Side-chain swaps in a minibinder for an Acetobacteraceae RES family NAD+ phosphorylase

Target sequence: MDQVTGWQICREGQVELSGAKAQDGQRWNSPGRALVYLSEHPALAVLEARVHLDMPYAEVTHNHVLVRVALPADVEVVAAMPEDPRAIGDGWIAGGRSAVLSVPSMVLQQGRNLLLNPAHPRAQEVRIVAITPFRFDARLWGGCP

Starting binder sequence: QLDLADYEIVSVELVESDEEQSEYLVSLENEDGEEAEVYVTATPYPGENGIEYSFENFEPTGIAATPLILKIYKKVKEAAEAQ

In silico complex, binder last:
Amino acid sequence: MDQVTGWQICREGQVELSGAKAQDGQRWNSPGRALVYLSEHPALAVLEARVHLDMPYAEVTHNHVLVRVALPADVEVVAAMPEDPRAIGDGWIAGGRSAVLSVPSMVLQQGRNLLLNPAHPRAQEVRIVAITPFRFDARLWGGCP
Amino acid sequence: QLDLADYEIVSVELVESDEEQSEYLVSLENEDGEEAEVYVTATPYPGENGIEYSFENFEPTGIAATPLILKIYKKVKEAAEAQ
């Protein structure tokens, strides 16, 4: 049985695959719908986490982890960014069509985020493969070289 | 699969170690007295502030496993850093 790998950067105490972190609504899901956001590559996961940090580097609490997740190879692909990602994500969740939805990343559209529907029956095949303490490189903050 | 809400960590023991990795045995017990064992591999690598570890081979599967896996990770990390 084939599997695909997803990565997430999060704070150590916030590791979860229930989709609770997204229940207030994000780009691909309306409020009240659980969804897990992962990236296809660890570097993309770092960029996704970085863009949501609105403080100077000196103020960053360095308690993050890089989580490697094995996902079922049950993937539907959204090839290009749609006009209404939330409607597309909501419909995919409600339809129970696949365990994973591969979507373009707004950070780097040649890269894919992998969205896990935690209510899908195949979500029980998901496995945390590795947890690695992670520290942002300070050069991700500040100006040009 | 373990019923993850009910298990607590009883002990963490270093059971094997070499230059490439260390292996920890995590012993678990639930409220009914049922026992389980999980092996976790800690792989050292040079970090900015000295040796750091990556932790692998979390055996429980499924979304419901995540809270137990996080507890296991924290305990094994503490044990590895105390070496």
């Amino acid at each position: 049985m084939d599997q695909v790998t997803g990565w997430q950067i999060c704070r150590e105490g916030q590791v979860e695959l229930s989709g609770a972190k997204a229940q207030d609504g994000q780009r691909w899901n309306s409020p009240g719908r659980a969804l897990v956001y992962l990236s296809e590559h660890p570097a993309l996961a770092v960029l996704e986490a970085r863009v949501h940090l609105d403080m100077p580097y000196a103020e960053v609490t360095h308690n993050h982890v890089l989580v490697r997740v094995a996902l079922p190879a049950d993937v539907e692909v959204v090839a290009a960014m749609p006009e209404d990602p939330r409607a597309i994500g909501d419909g995919w969740i409600a339809g129970g069509r696949s365990a994973v939805l591969s979507v373009p990343s707004m950070v780097l559209q040649q890269g894919r985020n992998l969205l896990l529907n935690p209510a899908h029956p195949r979500a029980q095949e998901v496995r945390i493969v590795a947890i690695t303490p992670f520290r942002f490189d300070a050069r991700l903050w500040g100006g040009c070289p | 699969q373990l019923d993850l809400a009910d298990y607590e960590i009883v002990s963490v023991e270093l059971v094997e170690s070499d230059e490439e990795q260390s292996e920890y045995l995590v012993s678990l017990e639930n409220e009914d007295g049922e026992e389980a064992e999980v092996y976790v591999t800690a792989t050292p690598y040079p970090g900015e502030n000295g040796i750091e570890y990556s932790f692998e081979n979390f055996e429980p599967t499924g979304i419901a496993a995540t809270p137990l896996i996080l507890k296991i990770y924290k305990k094994v990390k503490e044990a590895a850093e105390a070496q």

All structures and binding outcomes here come from computation, and none has been measured.

1. Ala36→Lys/Thr61→Ala leaves predicted binding essentially unchanged. Binder position 36 has no lasting contact with the target as either residue. The loop residue Thr61 rests against target Arg127, whereas alanine only grazes Gln124, Val126 and Arg127. Binder Glu56 gains a salt bridge to target Arg68, but with no net benefit, the starting design remains the baseline.

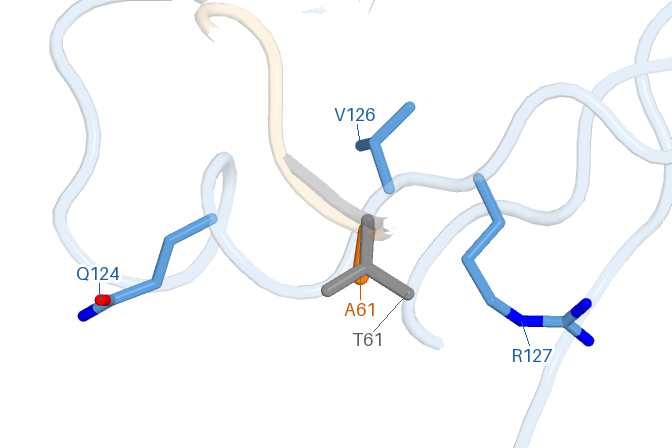
Thr61→Ala near target Gln124, Val126 and Arg127, with the old side chain gray, the new one orange and target residues blue. These views use one predicted model apiece and draw its polar contacts as dashes; the text follows the consensus of the predictions, so the two can differ.

2. Ile63→Met/Leu70→Ile is expected to reduce affinity. Both positions lie in the binder's first helix. Methionine keeps the contacts of Ile63 with target Leu17 and Pro118 but trades Ser18 for Ala123, while residue 70 meets Val15 either way. Shape may matter here as well as hydrophobicity, although the cost cannot be assigned to one swap. Neither is kept.

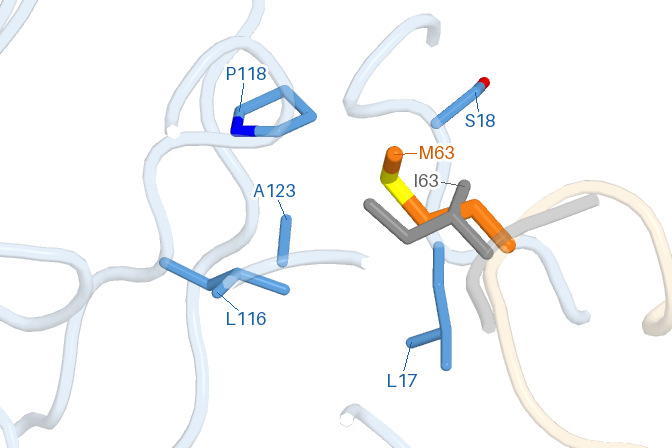
Ile63→Met among target Leu17, Ser18, Leu116, Pro118 and Ala123.

3. Pro60→Ala is predicted to be harmful and is dropped. Both residues merely brush target Arg127, so contacts do not explain the result. Proline restricts the backbone and may help hold this binder loop in shape.

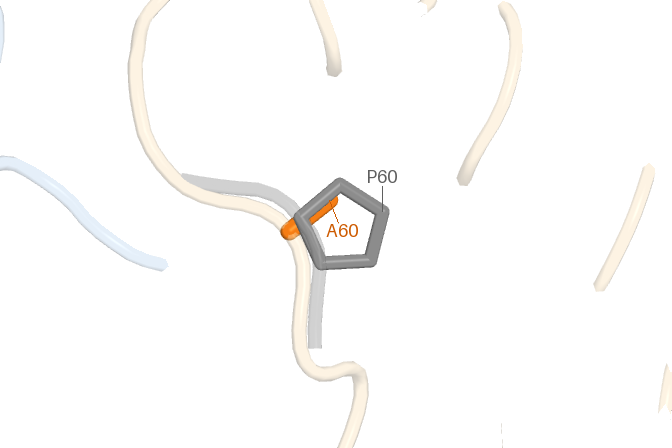
Pro60→Ala, with no target residue near enough to be drawn.

4. Thr66→Ile/Tyr73→Ile scores below the baseline and is set aside. Binder residue 66 exchanges target Val15 and Glu16 for Leu17 while keeping Ile128. Further along the helix, Tyr73 hydrogen-bonds to target Glu12 and lies against Glu12, Val65 and Ile131, but isoleucine reaches only Ile131. Binder Phe58 and Ile69 also lose packing, and new contacts from Glu52, Phe58 and Thr61 apparently fail to compensate.

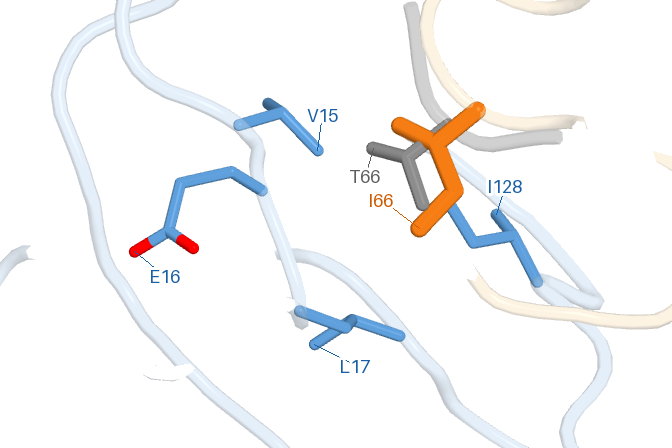
Thr66→Ile beside target Val15, Glu16, Leu17 and Ile128.

5. With Gly62→Ala/Thr66→Asn, predicted binding is sharply reduced, and the variant is discarded. The model cannot place it reliably, so its contacts are unknown. In the baseline, binder Gly62 makes a backbone hydrogen bond with target Val126, and Thr66 sits against Val15, Glu16 and Ile128. Alanine might strain a loop that needs glycine, or asparagine might be too polar for that patch.

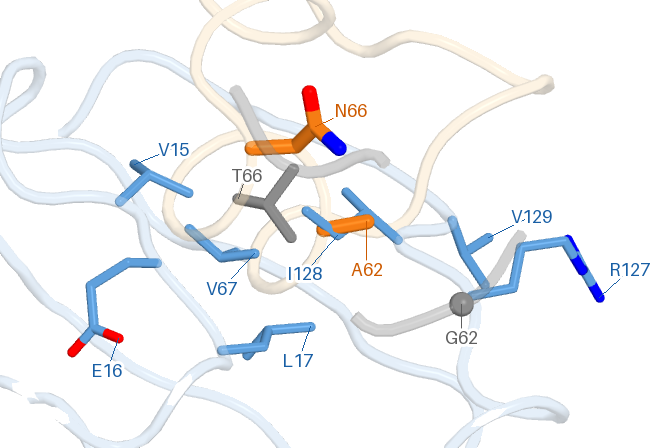
Thr66→Asn/Gly62→Ala overlaid on the baseline pose, with target Val15, Glu16, Leu17, Val67, Arg127, Ile128 and Val129.

6. Leu70→Met is expected to enhance affinity. Leucine at this binder helix position touches only target Val15, while methionine reaches both Val15 and Ile131. The longer, more flexible side chain probably fills the space between these hydrophobic residues better. This variant becomes the baseline.

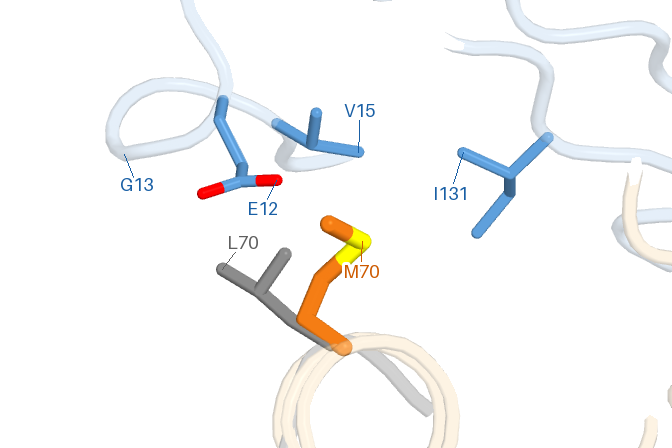
Leu70→Met with target Glu12, Gly13, Val15 and Ile131.

7. Ser54→Thr/Thr66→Val scores above the baseline and replaces it. On the binder's fourth strand, Thr54 preserves the hydrogen bond to target Thr132, though not the packing against it. In the helix, Val66 retains target Val15 and Ile128 and adds Leu17, while binder Ile63 loses Ala123. Valine resembles threonine with a methyl in place of the hydroxyl, which should suit these nonpolar neighbors, and threonine generally favors strands. Either swap could be responsible.

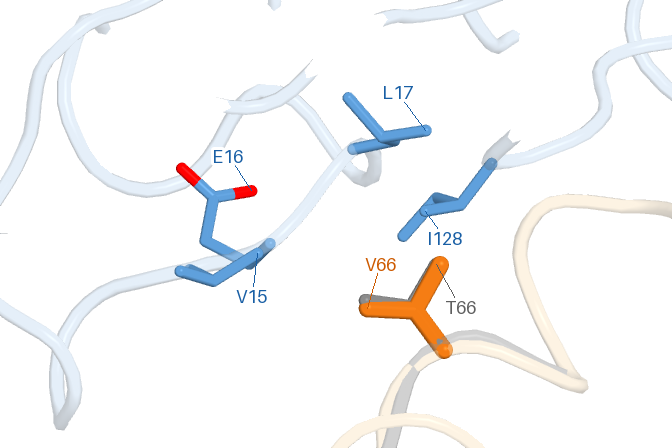
Thr66→Val facing target Val15, Glu16, Leu17 and Ile128.

8. Asn57→Gln/Tyr73→Ala is predicted to be harmful. Binder residue 57 keeps its backbone hydrogen bond with target Val129. Ala73, however, gives up the tyrosine's contacts with Glu12 and Val65 and hardly reaches Ile131. Binder Phe55 and Lys74 lose packing as Glu52, Glu56 and Phe58 gain some. The missing ring is the likelier cause, and the baseline stands.

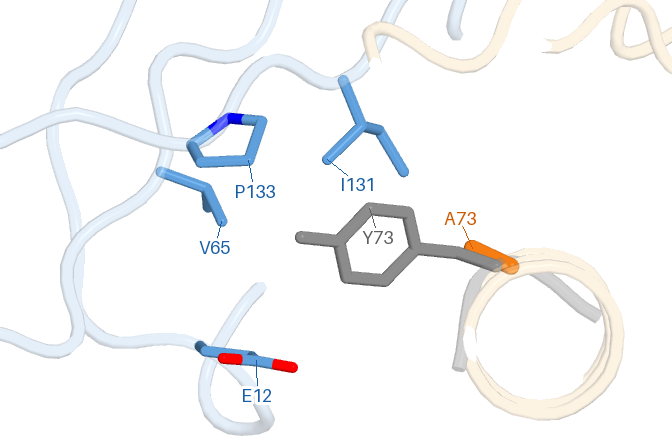
Tyr73→Ala opposite target Glu12, Val65, Ile131 and Pro133.

9. Lys74→Leu makes no appreciable difference to predicted binding and is not adopted here. Either side chain leans from the binder helix onto target Glu12. The lysine forms no salt bridge there, which may be why its charge is dispensable.

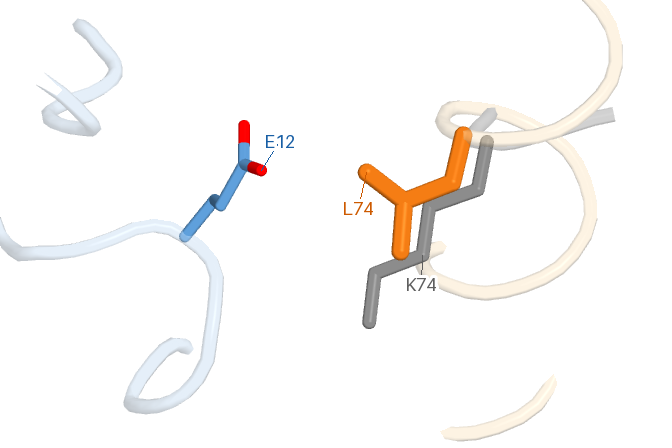
Lys74→Leu next to target Glu12.

10. For Asn49→Asp, predicted binding is about the same, so the baseline is retained. This binder loop residue goes from skimming target Arg135 to forming a salt bridge with it. A charge pair at the rim of an interface competes with water, which could explain the lack of gain.

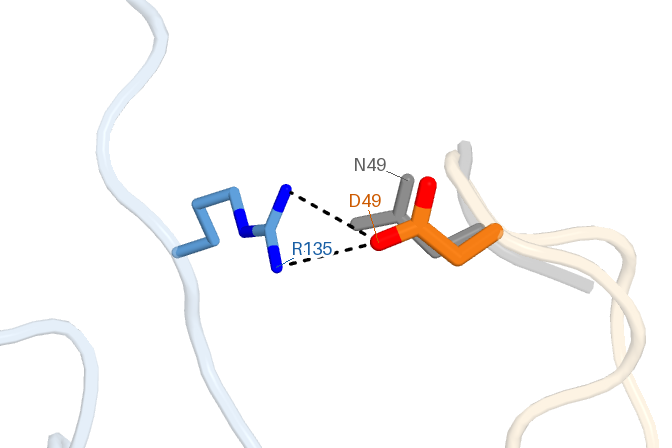
Asn49→Asp next to target Arg135.

11. Ile63→Met/Ile69→Leu is expected to reduce affinity greatly and is not kept. The contacts offer no explanation: binder residue 63 still meets target Leu17, Ser18 and Pro118, residue 69 still meets Ile128, and Glu56 even gains Ala130. Met63 also appears in variant 2, which casts suspicion on it, but it is never tested alone.

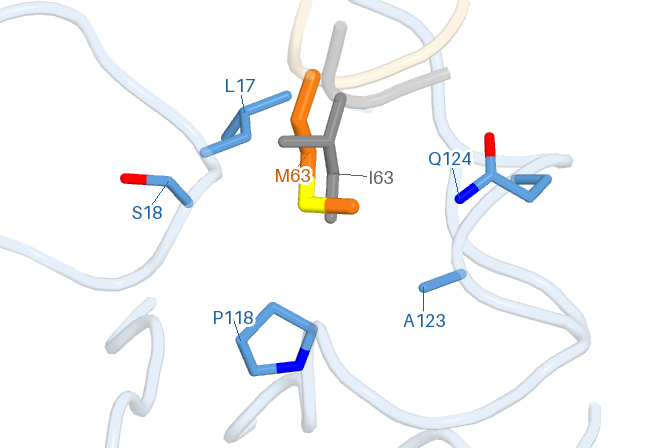
Ile63→Met with target Leu17, Ser18, Pro118, Ala123 and Gln124.

12. Thr61→Asn/Lys74→Leu is predicted to be helpful and becomes the baseline. Binder Asn61 stays against target Arg127 and adds a hydrogen bond to the backbone of Ile128, while Leu74 stays on Glu12. Binder Glu56, Ile63 and Met70 gain packing on Ala130, Ala123 and Glu12, respectively. In exchange, binder Asn57 and Gly62 lose their backbone hydrogen bonds, and Tyr73 loses its bond to Glu12. Since Leu74 alone is neutral on the same background, the gain probably comes from Asn61, by itself or in combination.

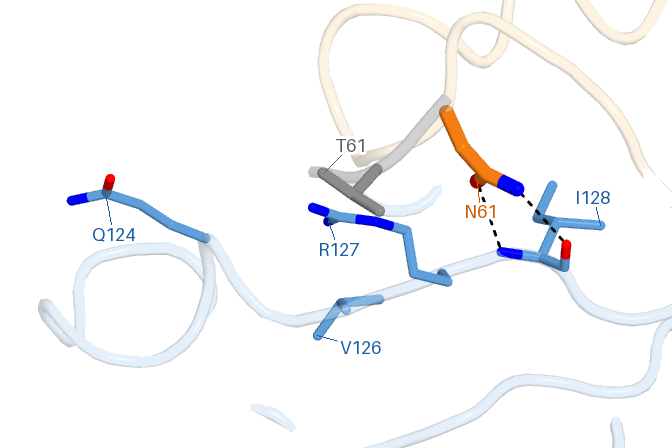
Thr61→Asn along target Gln124, Val126, Arg127 and Ile128.

13. Glu56→Gln/Tyr73→Arg scores far below the baseline and is dropped. No dependable model of the complex emerges. In the baseline, binder Glu56 lies on target Ala130, and Tyr73 covers Val65, Ile131 and Pro133. Placing a charge on that nonpolar surface is plausibly costly, although a contribution from Gln56 cannot be excluded.

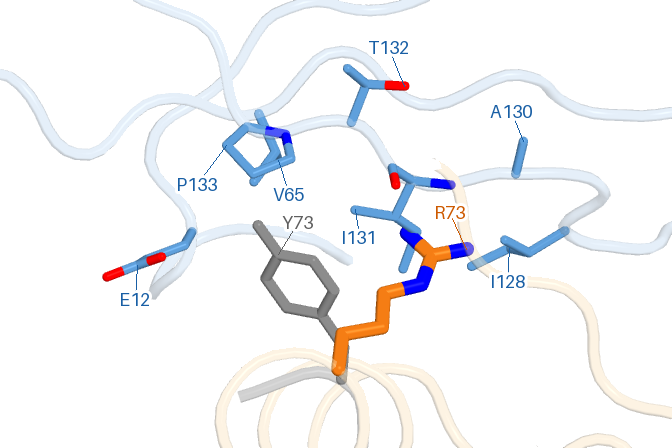
Tyr73→Arg overlaid on the baseline pose, with target Glu12, Val65, Ile128, Ala130, Ile131, Thr132 and Pro133.

14. Phe58→Trp is predicted to be harmless, with no clear benefit. The larger ring in this binder loop keeps target Ile131 and also reaches Ile128. There seems to be room for it, but the added contact brings no evident reward, and Phe58 stays.

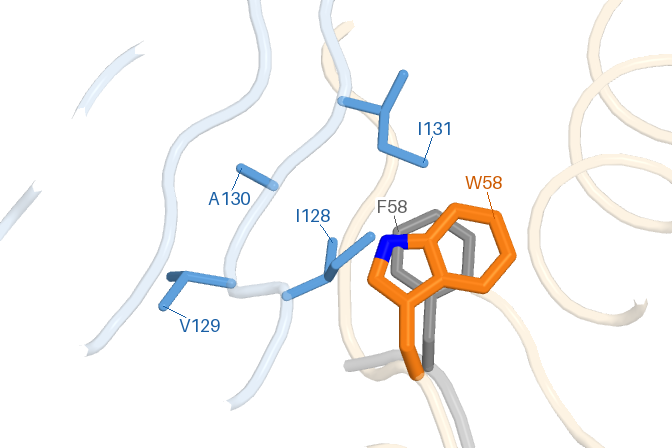
Phe58→Trp beside target Ile128, Val129, Ala130 and Ile131.

15. Tyr73→Ile greatly reduces predicted binding and is not carried forward. Isoleucine retains target Ile131 but loses Val65 and Pro133, and binder Phe55 also comes away from Pro133. This single swap isolates a position also changed in variants 4, 8 and 13. Hydrophobicity alone appears insufficient, and the breadth of the ring probably matters, since the baseline tyrosine no longer hydrogen-bonds to Glu12.

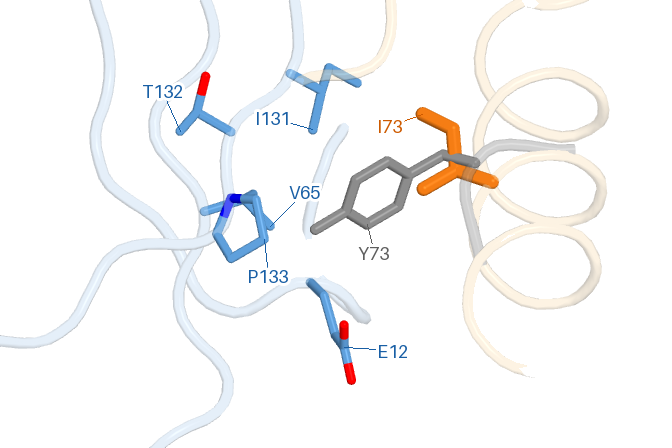
Tyr73→Ile facing target Glu12, Val65, Ile131, Thr132 and Pro133.

16. Under Phe55→Tyr/Ile69→Ala, predicted binding is reduced, and the baseline holds. Binder residue 55 keeps its backbone hydrogen bond with target Ile131 and its packing on Pro133, but Ala69 no longer reaches Ile128. Binder Asn61 loses its hydrogen bond, Met70 leaves Glu12 and Tyr73 leaves Pro133, while Gly62 and Tyr73 recover their earlier hydrogen bonds. A gap at position 69 is a plausible cause, though the added hydroxyl at 55 could contribute.

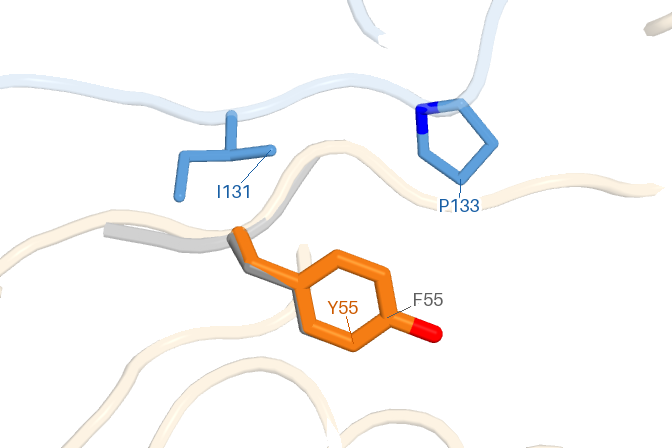
Phe55→Tyr against target Ile131 and Pro133.

The best design overall is variant 12, which carries Ser54→Thr/Thr61→Asn/Thr66→Val/Leu70→Met/Lys74→Leu. Its predicted binding is far better than that of the starting design, and its interface is modelled with confidence.

Final binder sequence: QLDLADYEIVSVELVESDEEQSEYLVSLENEDGEEAEVYVTATPYPGENGIEYTFENFEPNGIAAVPLIMKIYLKVKEAAEAQ

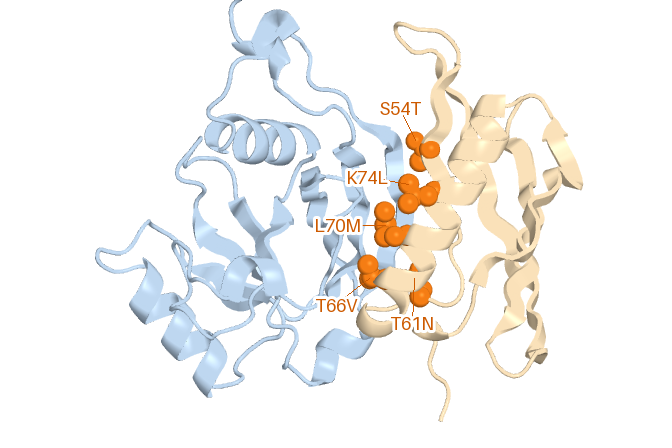
The final complex, with the target pale blue, the binder pale orange and side chains that differ from the start shown as orange spheres.

The predictions favor a binder that pairs with the target's strand from Arg127 to Pro133 and covers the adjoining hydrophobic surface with a helix. Along that strand, binder Phe55 supplies a backbone hydrogen bond to Ile131 and a ring against Pro133, and Phe58 adds aromatic packing on Ile131. Small polar side chains provide further anchors, Thr54 to target Thr132 and Asn61 to the Ile128 backbone.

On the binder helix, the favored pattern is Ile63 against target Leu17 and Pro118, a compact valine at 66 among Val15, Leu17 and Ile128, and Ile69 on Ile128. A flexible methionine at 70 spans Val15 and Ile131, the broad ring of Tyr73 covers Val65, Ile131 and Pro133, and Lys77 makes a salt bridge with Glu12. Binder positions 49, 58 and 74 tolerate the swaps tried.

The predictions argue most clearly against replacing binder Tyr73 with isoleucine or Pro60 with alanine. Paired swaps also suggest avoiding alanine or arginine at 73, methionine at 63, alanine at 62, asparagine at 66, and leucine or alanine at 69, though their individual effects remain unresolved.